A tyrosine on one helix marks the modelled binding site on the target, a DUF6891 domain-containing protein from Streptomycetaceae. The binder was a nanobody, numbered sequentially along its chain. All structures and binding outcomes were computed, not measured.

Target sequence: MTQDTDTALSPDVLLEARERARELIRCGFQEPDEIAESLVEVLDDQGLTQEEAERIVAPLWTERLAEQAHWPETTDVDRLMDAFDLLEDQGIVAAMDFTCCAGCGYAEIGGEADEDSRGFVFFHQQDTEAAAAGRGLMLRYGAFSTGEAPGGETDGESDAESDAESEEAAGRRTAEIGRTVVAALEAVGLPVEWNGSPRTAIRVAPLEWLNRLPE

Starting nanobody: QVQLVESGGGLVQAGGSLRLSCAASGRTSSLYLMGWFRQAPGKEREFVAAINLSSGSTYYADSVKGRFTISRDNAKNTVYLQMNSLKPEDTAVYYCAASLSPFVPFLEEAYAYWGQGTQVTVSS

In silico complex, binder last:
Amino acid sequence: MTQDTDTALSPDVLLEARERARELIRCGFQEPDEIAESLVEVLDDQGLTQEEAERIVAPLWTERLAEQAHWPETTDVDRLMDAFDLLEDQGIVAAMDFTCCAGCGYAEIGGEADEDSRGFVFFHQQDTEAAAAGRGLMLRYGAFSTGEAPGGETDGESDAESDAESEEAAGRRTAEIGRTVVAALEAVGLPVEWNGSPRTAIRVAPLEWLNRLPE
Amino acid sequence: QVQLVESGGGLVQAGGSLRLSCAASGRTSSLYLMGWFRQAPGKEREFVAAINLSSGSTYYADSVKGRFTISRDNAKNTVYLQMNSLKPEDTAVYYCAASLSPFVPFLEEAYAYWGQGTQVTVSS
């Protein structure tokens, strides 16, 4: 019943939608309908519908597929995936495009572990966006804590005592995971920037973000 | 969804003691860590201490180990920081923080919830 005159989008909304779609396409983890959903989440109050978003995404997706046909057989992103496989073989949970942000990633990464997991590495969706924009990739990492030492209420023996762990001791375990991550990245030929501190993320740079679109 | 309220800050002479409290309210069952960070004027906020709410494991910055003790009362959803042998360099705003992750207890980025802070001033 509603006429088409109510669905006209401003040129500014169309420009913003196209630019955001290109950003998400460059990241390379979402399907076309998921990208369209992401556009609507931001722009629906400005008149963008799912159908309009899908029409914006489709030609941009086709352009990317044509572009990737000329990429090298092995890209830096392929090497990154190989490094993550090497890390999984060493008991490190390695997650790509994992959650929206660092805080969520730290909260959720434990769900990816099994009882033999030593630690983790991940980059989140905003890290992917930065990498796709040419700013390098930031990796978050840590040791899965063995902080299962009982507090006073869980041991049946009064002389067992939990040692308080220093920040430095906990940091050493985290840094060990960091060194393992760096070694895997270097083994696949990726350049790494890291000062050895467990308080800083590991940066992969320069990194050409050529991530093939999902099928 | 979680609120943290600090109390117990104040002015104390060097060598003295203070006890800080942090009460958590809201959906606290998802919390794994509670801890303390501090920020002196003109400096970055730094880790002080944390406790795992399930295991009771504790973690301390090297600068406070042996002088400060973190403890918990899970029935009250409250964490305490007993600060002994205070030094002028302990002067800071102390923030309570809580994390949905048990990993990397010293990393500010891993803490989702923050209190408003309480001033501790140690005079010489």
């Amino acid at each position: 019943m509603t006429q088409d005159t109510d669905t006209a989008l401003s040129p500014d909304v169309l420009l913003e939608a196209r630019e955001r779609a290109r950003e998400l396409i460059r990241c390379g983890f979402q399907e076309p309908d998921e990208i369209a959903e992401s556009l609507v989440e931001v722009l629906d109050d400005q008149g963008l519908t799912q159908e309009e978003a899908e029409r914006i995404v489709a030609p941009l997706w086709t352009e990317r597929l044509a572009e990737q046909a000329h990429w090298p057989e092995t890209t830096d992103v392929d090497r990154l995936m190989d490094a993550f496989d090497l890390l999984e073989d060493q008991g490190i949970v390695a997650a790509m495009d994992f959650t929206c942000c660092a805080g969520c990633g730290y909260a959720e990464i434990g769900g990816e572990a099994d009882e033999d997991s030593r630690g983790f590495v991940f980059f989140h969706q905003q890290d992917t966006e930065a990498a796709a924009a040419g700013r390098g990739l930031m990796l978050r990492y840590g040791a899965f804590s063995t902080g299962e030492a009982p507090g006073g209420e869980t041991d049946g023996e009064s002389d067992a005592e939990s040692d308080a762990e220093s920040e430095e001791a906990a940091g050493r375990r985290t840094a060990e995971i960091g060194r393992t991550v760096v070694a895997a990245l270097e083994a696949v030929g990726l350049p790494v920037e890291w000062n050895g501190s467990p308080r800083t993320a590991i940066r992969v740079a320069p990194l050409e973000w050529l991530n093939r679109l999902p099928e | 969804q979680v609120q943290l309220v600090e109390s117990g800050g104040g002015l104390v002479q060097a060598g003295g003691s203070l006890r800080l409290s942090c009460a958590a309210s809201g959906r606290t069952s998802s919390l794994y860590l509670m801890g303390w960070f501090r920020q002196a004027p003109g400096k970055e906020r730094e880790f002080v201490a944390a406790i795992n709410l399930s295991s009771g494991s504790t973690y301390y910055a090297d600068s406070v180990k042996g002088r400060f003790t973190i403890s918990r009362d899970n029935a009250k959803n409250t964490v305490y920081l007993q600060m002994n042998s205070l030094k002028p360099e302990d002067t800071a705003v102390y923030y309570c923080a809580a994390s949905l992750s048990p990993f990397v207890p010293f990393l500010e980025e891993a803490y989702a919830y923050w209190g408003q802070g309480t001033q501790v001033t140690v005079s010489s």

In the starting model, the binder's CDR3 loop surrounded target Tyr106, with binder Phe103 and Phe106 in neighbouring pockets. Binder Thr58 and Tyr60 made backbone hydrogen bonds to the target's acidic Glu165–Glu167 stretch. All mutations were in the binder, each variant being built on and compared with the best design so far.

Leu33Thr + Leu100Met moved predicted binding upward. Position 33 in CDR1 made no lasting contact either way, and Met100 in CDR3 lay against target Ala107 as leucine had. The contacts did not explain the gain. Both mutations were carried forward.

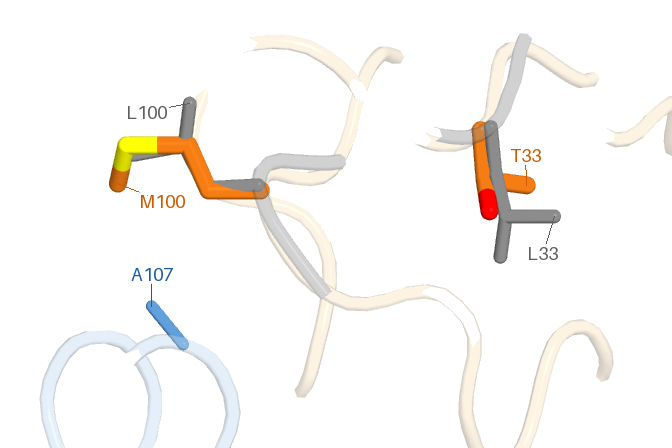
Leu100Met + Leu33Thr with target Ala107, showing old side chains in gray, new ones in orange and target residues in blue. Dashes in these pictures mark polar contacts in a single prediction; some don't hold up in repeat predictions, and the text doesn't count them.

The Met100Leu + Phe106Ile variant was predicted to lose much of its affinity, and could not be placed reliably. Binder Phe106 had filled a pocket lined by target Glu167, Ala170, Gly171, Thr174, Pro198 and Arg199. Since the starting design accommodated Leu100, loss of the broad aromatic ring was the likelier cause.

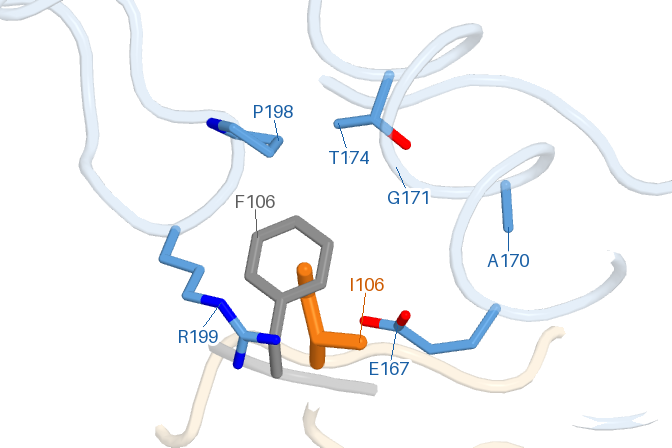
Phe106Ile with target Glu167, Ala170, Gly171, Thr174, Pro198 and Arg199.

Thr58Met + Met100Phe + Phe103Tyr + Val104Leu was judged far worse in predicted binding. No dependable pose emerged. The original residues had met target Glu165, Ala107, the pocket around Phe120, and Tyr106, respectively. Larger side chains may have crowded the interface, but none could be blamed individually.

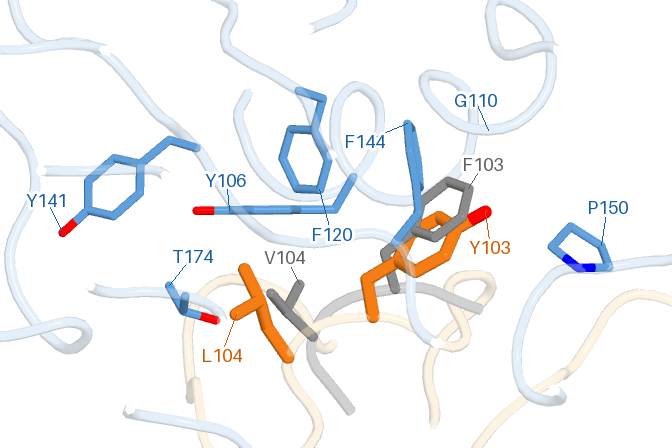
Phe103Tyr + Val104Leu with target residues including Tyr106, Phe120 and Phe144.

For Tyr59Glu + Pro102Arg, computed binding went down. In CDR2, a ring resting against target Glu165 and Ala170 became a carboxylate close to Glu165, suggesting charge repulsion. Arg102 only grazed target residues 148–152, where proline had made no lasting contact. The pose shifted, costing binder Tyr60 its backbone bond to target Glu165 and binder Phe103 its contact with target Ile109.

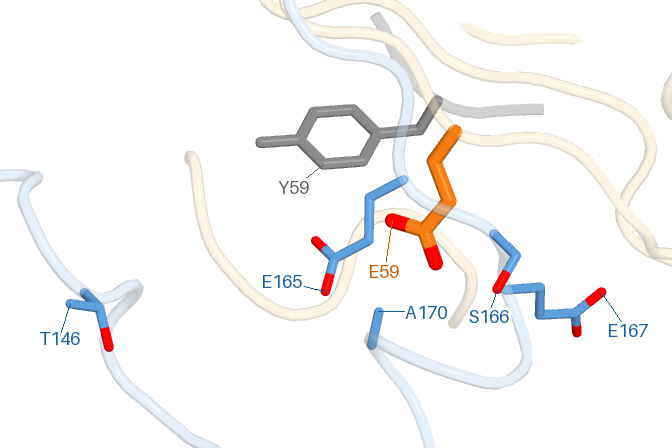
Tyr59Glu with target Glu165, Glu167 and Ala170.

Thr58Ile + Ser101Arg was expected to lose affinity heavily, and its position on the target was uncertain. Binder Ser101 had hydrogen-bonded to the backbone of target Tyr106, a close approach that a long arginine may not allow. The change beside target Glu165 at position 58 could also have contributed.

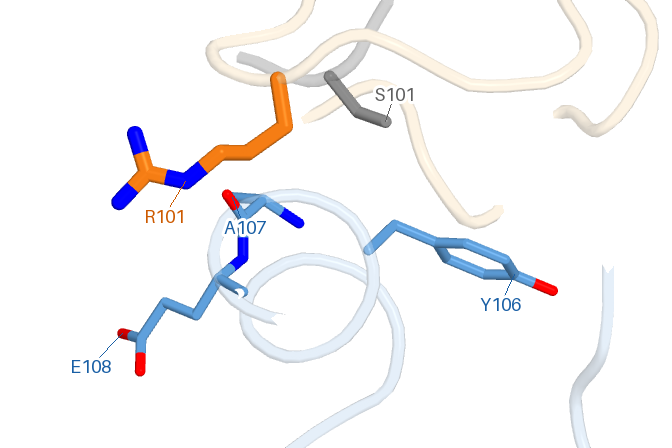
Ser101Arg, overlaid on the earlier design's pose, with target Tyr106, Ala107 and Glu108.

Phe103Tyr + Ala110Val was rated the better binder in the prediction. Binder Tyr103 retained phenylalanine's contacts with target Ile109, Gly110, Phe120 and Phe144, while Val110 offered target Tyr106 more hydrophobic surface than alanine. Binder Glu109 gained a hydrogen bond to that tyrosine, and Val104 lost contact with it. A closer fit around the ring may explain the gain. Both mutations were kept, and Phe103Tyr alone was evidently not enough to explain the earlier loss.

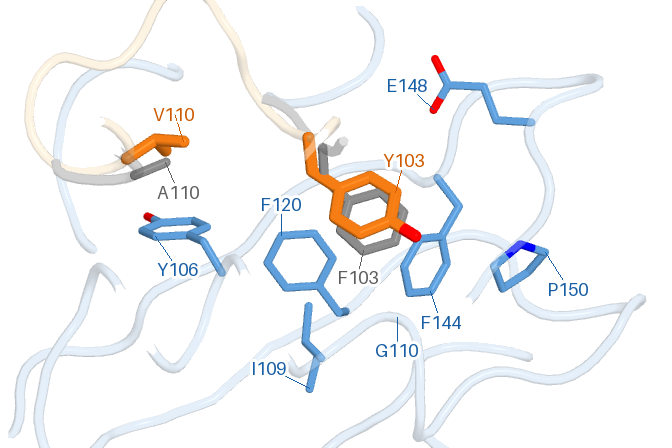
Phe103Tyr + Ala110Val with target Tyr106, Ile109, Gly110, Phe120 and Phe144.

Thr58Ala + Ser101Val + Val104His + Leu107Val sent predicted binding sharply downward, leaving no trustworthy pose. The variant removed the serine hydroxyl beside target Tyr106, replaced a nonpolar neighbour of target Phe120 with a polar ring, and shortened the leucine touching target Tyr106 and Arg199. These effects, and that of Thr58Ala, could not be separated.

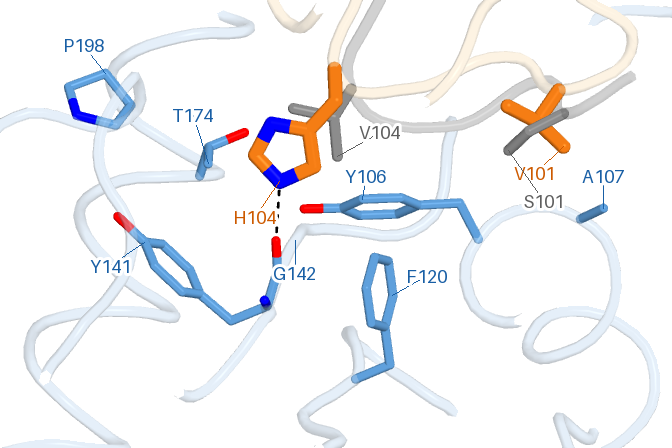
Val104His + Ser101Val with target Tyr106, Ala107 and Phe120.

The Asn52Gln + Thr58Asp + Tyr59Phe + Ser101Ile variant was modelled as losing much of its affinity. Asp58 lacked the backbone bond to target Glu165 and sat near the like-charged Glu167. Phe59 moved from target Glu165 to Glu167 and Ala170, while position 52 stayed out of contact. Ile101 touched target Tyr106 without serine's hydrogen bond. In the shifted pose, binder Tyr103 gained hydrogen bonds to the target backbone, but binder Glu109 lost its bond to Tyr106. Repulsion and lost bonds plausibly outweighed the gains.

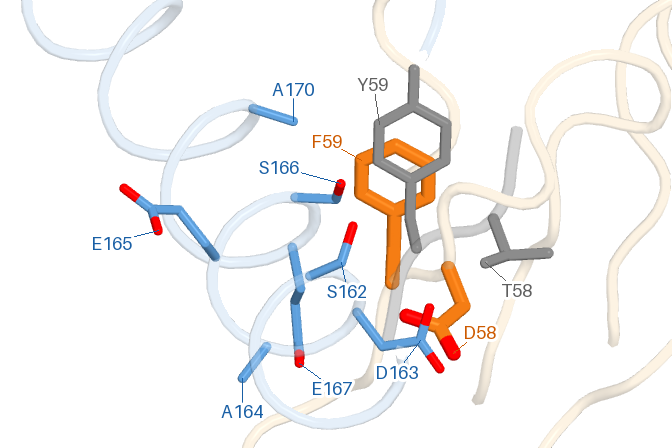
Thr58Asp + Tyr59Phe with target Glu165, Glu167 and Ala170.

Asn52Leu + Met100Arg was judged about equivalent in predicted binding. Arg100 rested against target Ala107, which methionine by then only brushed. Leu52 newly grazed target Glu148, and binder Tyr59 reached target Ala170. These additions brought no clear benefit, and neither mutation was retained.

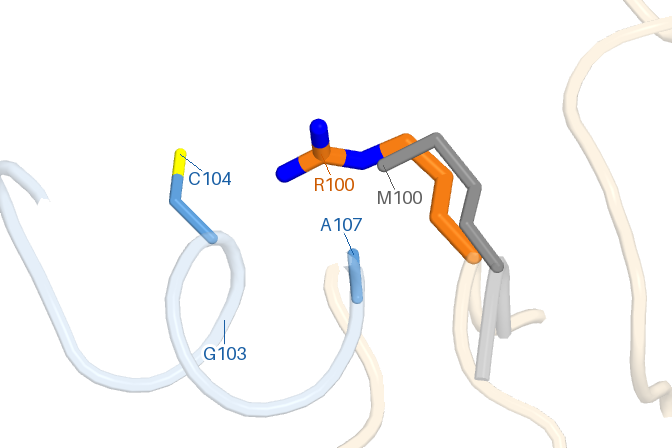
Met100Arg with target Gly103, Cys104 and Ala107.

With Ser55Arg + Glu109Ile, computed binding fell steeply. Binder Ile109 still touched target Ala102 and Tyr106, but could form neither glutamate's salt bridge to Arg140 nor its hydrogen bond to Tyr106. Binder Leu107 also left that tyrosine. Arg55 merely skimmed a stretch around target Gly152, where serine had been free, so the lost polar bonds were the likelier cause.

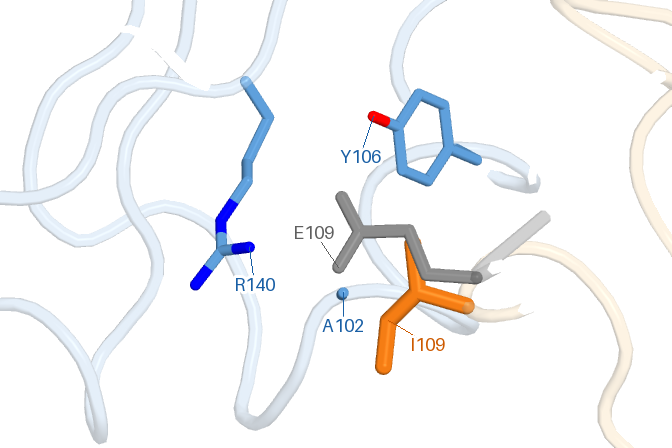
Glu109Ile with target Ala102, Tyr106 and Arg140.

Ser54Lys + Phe106Val was predicted to shed much of its affinity, and no reliable complex was obtained. Binder Ser54 had made no lasting contact. As with isoleucine, a small branched residue at binder position 106 probably left the pocket by target Pro198 underfilled.

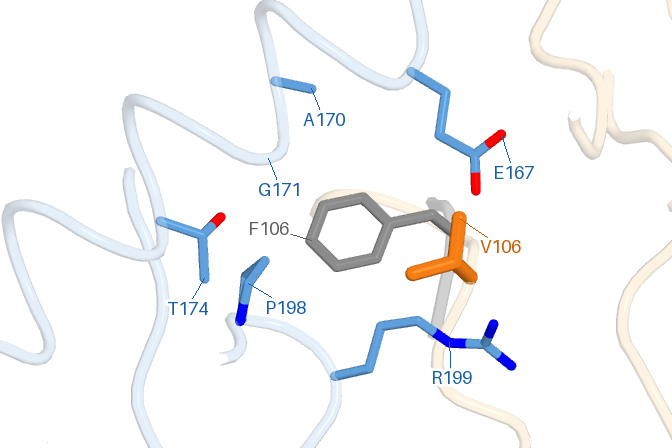
Phe106Val with target Ala170, Gly171, Thr174 and Pro198.

Thr58Ser + Leu107Asp was rated far worse in modelled binding, with its placement unresolved. Serine could in principle keep threonine's backbone bond to target Glu165. Aspartate replaced a hydrophobic contact with target Tyr106 and Arg199 by a short, charged group, perhaps the greater disruption despite the nearby arginine.

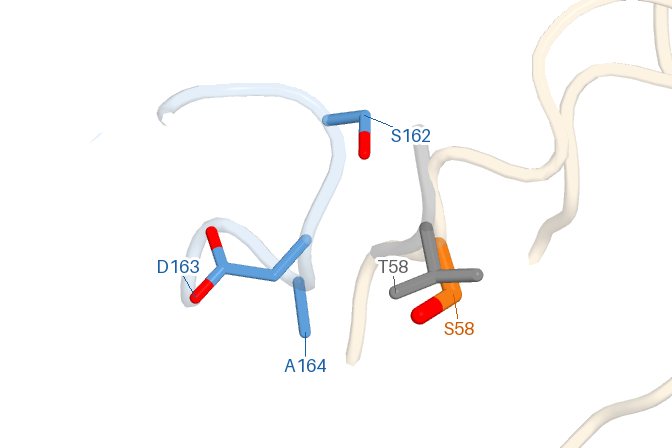
Thr58Ser with target Ser162, Asp163 and Ala164.

Ser29Asp + Ser57Gly + Met100Arg + Ala112Glu shifted predicted binding upward. Arg100 again made fuller contact with target Ala107, and Glu112 in CDR3 reached target Gly103, which alanine had not. Positions 29 and 57 stayed off the interface. Wider coverage of this helix may have helped, although Arg100 had brought no net gain alongside Leu52. All four mutations were carried forward.

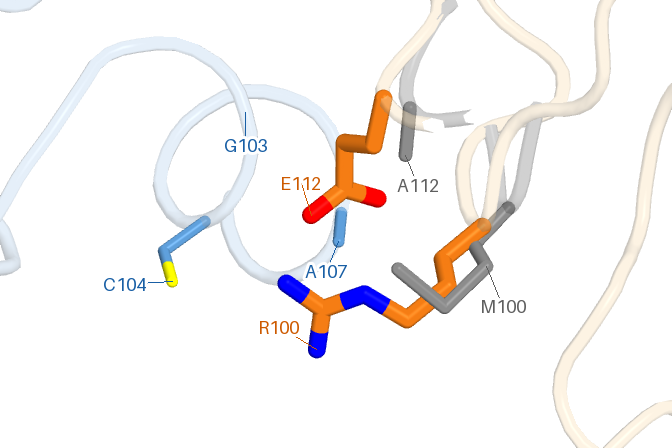
Met100Arg + Ala112Glu with target Gly103, Cys104 and Ala107.

The Phe106Tyr + Leu107Ala variant was expected to lose affinity by a wide margin. The binder's new tyrosine stayed in the pocket and hydrogen-bonded to target Thr174, but lost contact with Arg199. Binder Ala107 also fell short of that arginine, and the pose shifted. Either the added hydroxyl or the missing leucine could have unsettled the fit.

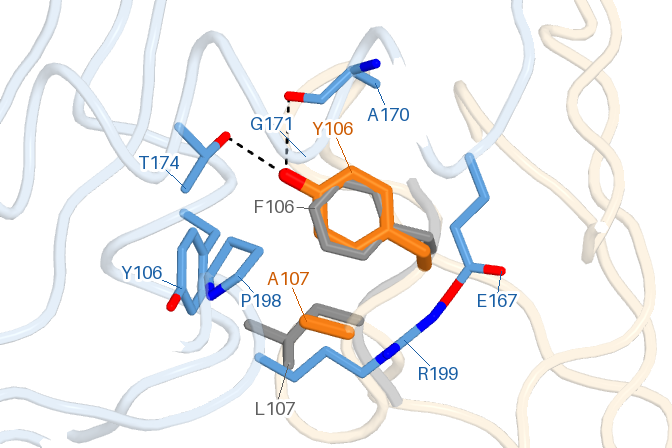
Phe106Tyr + Leu107Ala with target Tyr106, Thr174, Pro198 and Arg199.

Gly57Ser + Leu107Ile + Val110Ala + Glu112Pro was judged worse in predicted binding. Ile107 kept target Arg199 and, like binder Val104, gained contact with target Tyr106, which Ala110 still touched. However, Pro112 no longer reached target Gly103, and binder Glu109 lost its hydrogen bond and contact with Tyr106 and fitted less closely against Arg140. Position 57 remained free. The loosening around Glu109 may have driven the decline.

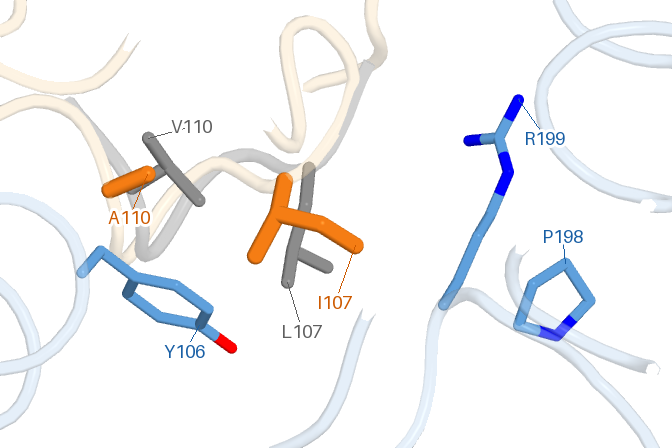
Leu107Ile + Val110Ala with target Tyr106, Pro198 and Arg199.

The best design overall carried Ser29Asp + Leu33Thr + Ser57Gly + Leu100Arg + Phe103Tyr + Ala110Val + Ala112Glu. It was predicted to bind far better than the start, with a confidently modelled interface.

Final nanobody: QVQLVESGGGLVQAGGSLRLSCAASGRTDSLYTMGWFRQAPGKEREFVAAINLSSGGTYYADSVKGRFTISRDNAKNTVYLQMNSLKPEDTAVYYCAASRSPYVPFLEEVYEYWGQGTQVTVSS

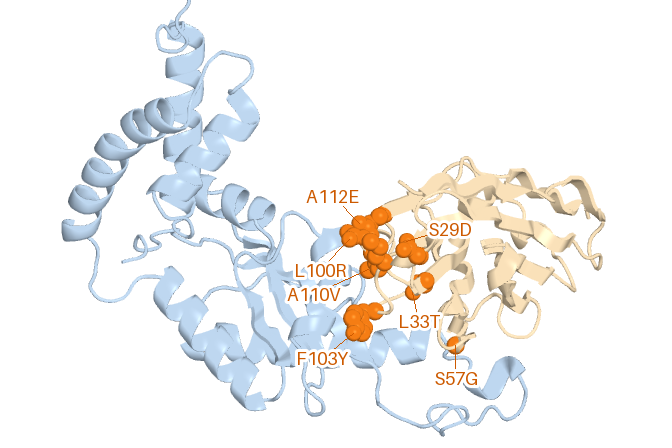
The final complex, with the target in pale blue, the binder in pale orange and side chains that differ from the start as orange spheres.

Although no mutation was tested alone, the predictions favored an interface carried by CDR3. They favored phenylalanine at binder position 106 in the pocket by target Pro198, an aromatic ring at 103 against target Phe120 and Phe144, and a leucine-sized hydrophobe at 107 against target Arg199. Around target Tyr106, they favored a small hydrogen-bonding serine at 101, valine at 110, and glutamate at 109, which also paired with target Arg140. Position 100 tolerated leucine, methionine or arginine, and glutamate at 112 extended the contact surface. Binder Thr58 and Tyr60 held the target's acidic stretch through their backbones, and every variant altering Thr58 fared far worse. The predictions argued against acidic residues at 58 or 59, smaller side chains at 106 or 107, and loss of the polar groups at 101 or 109.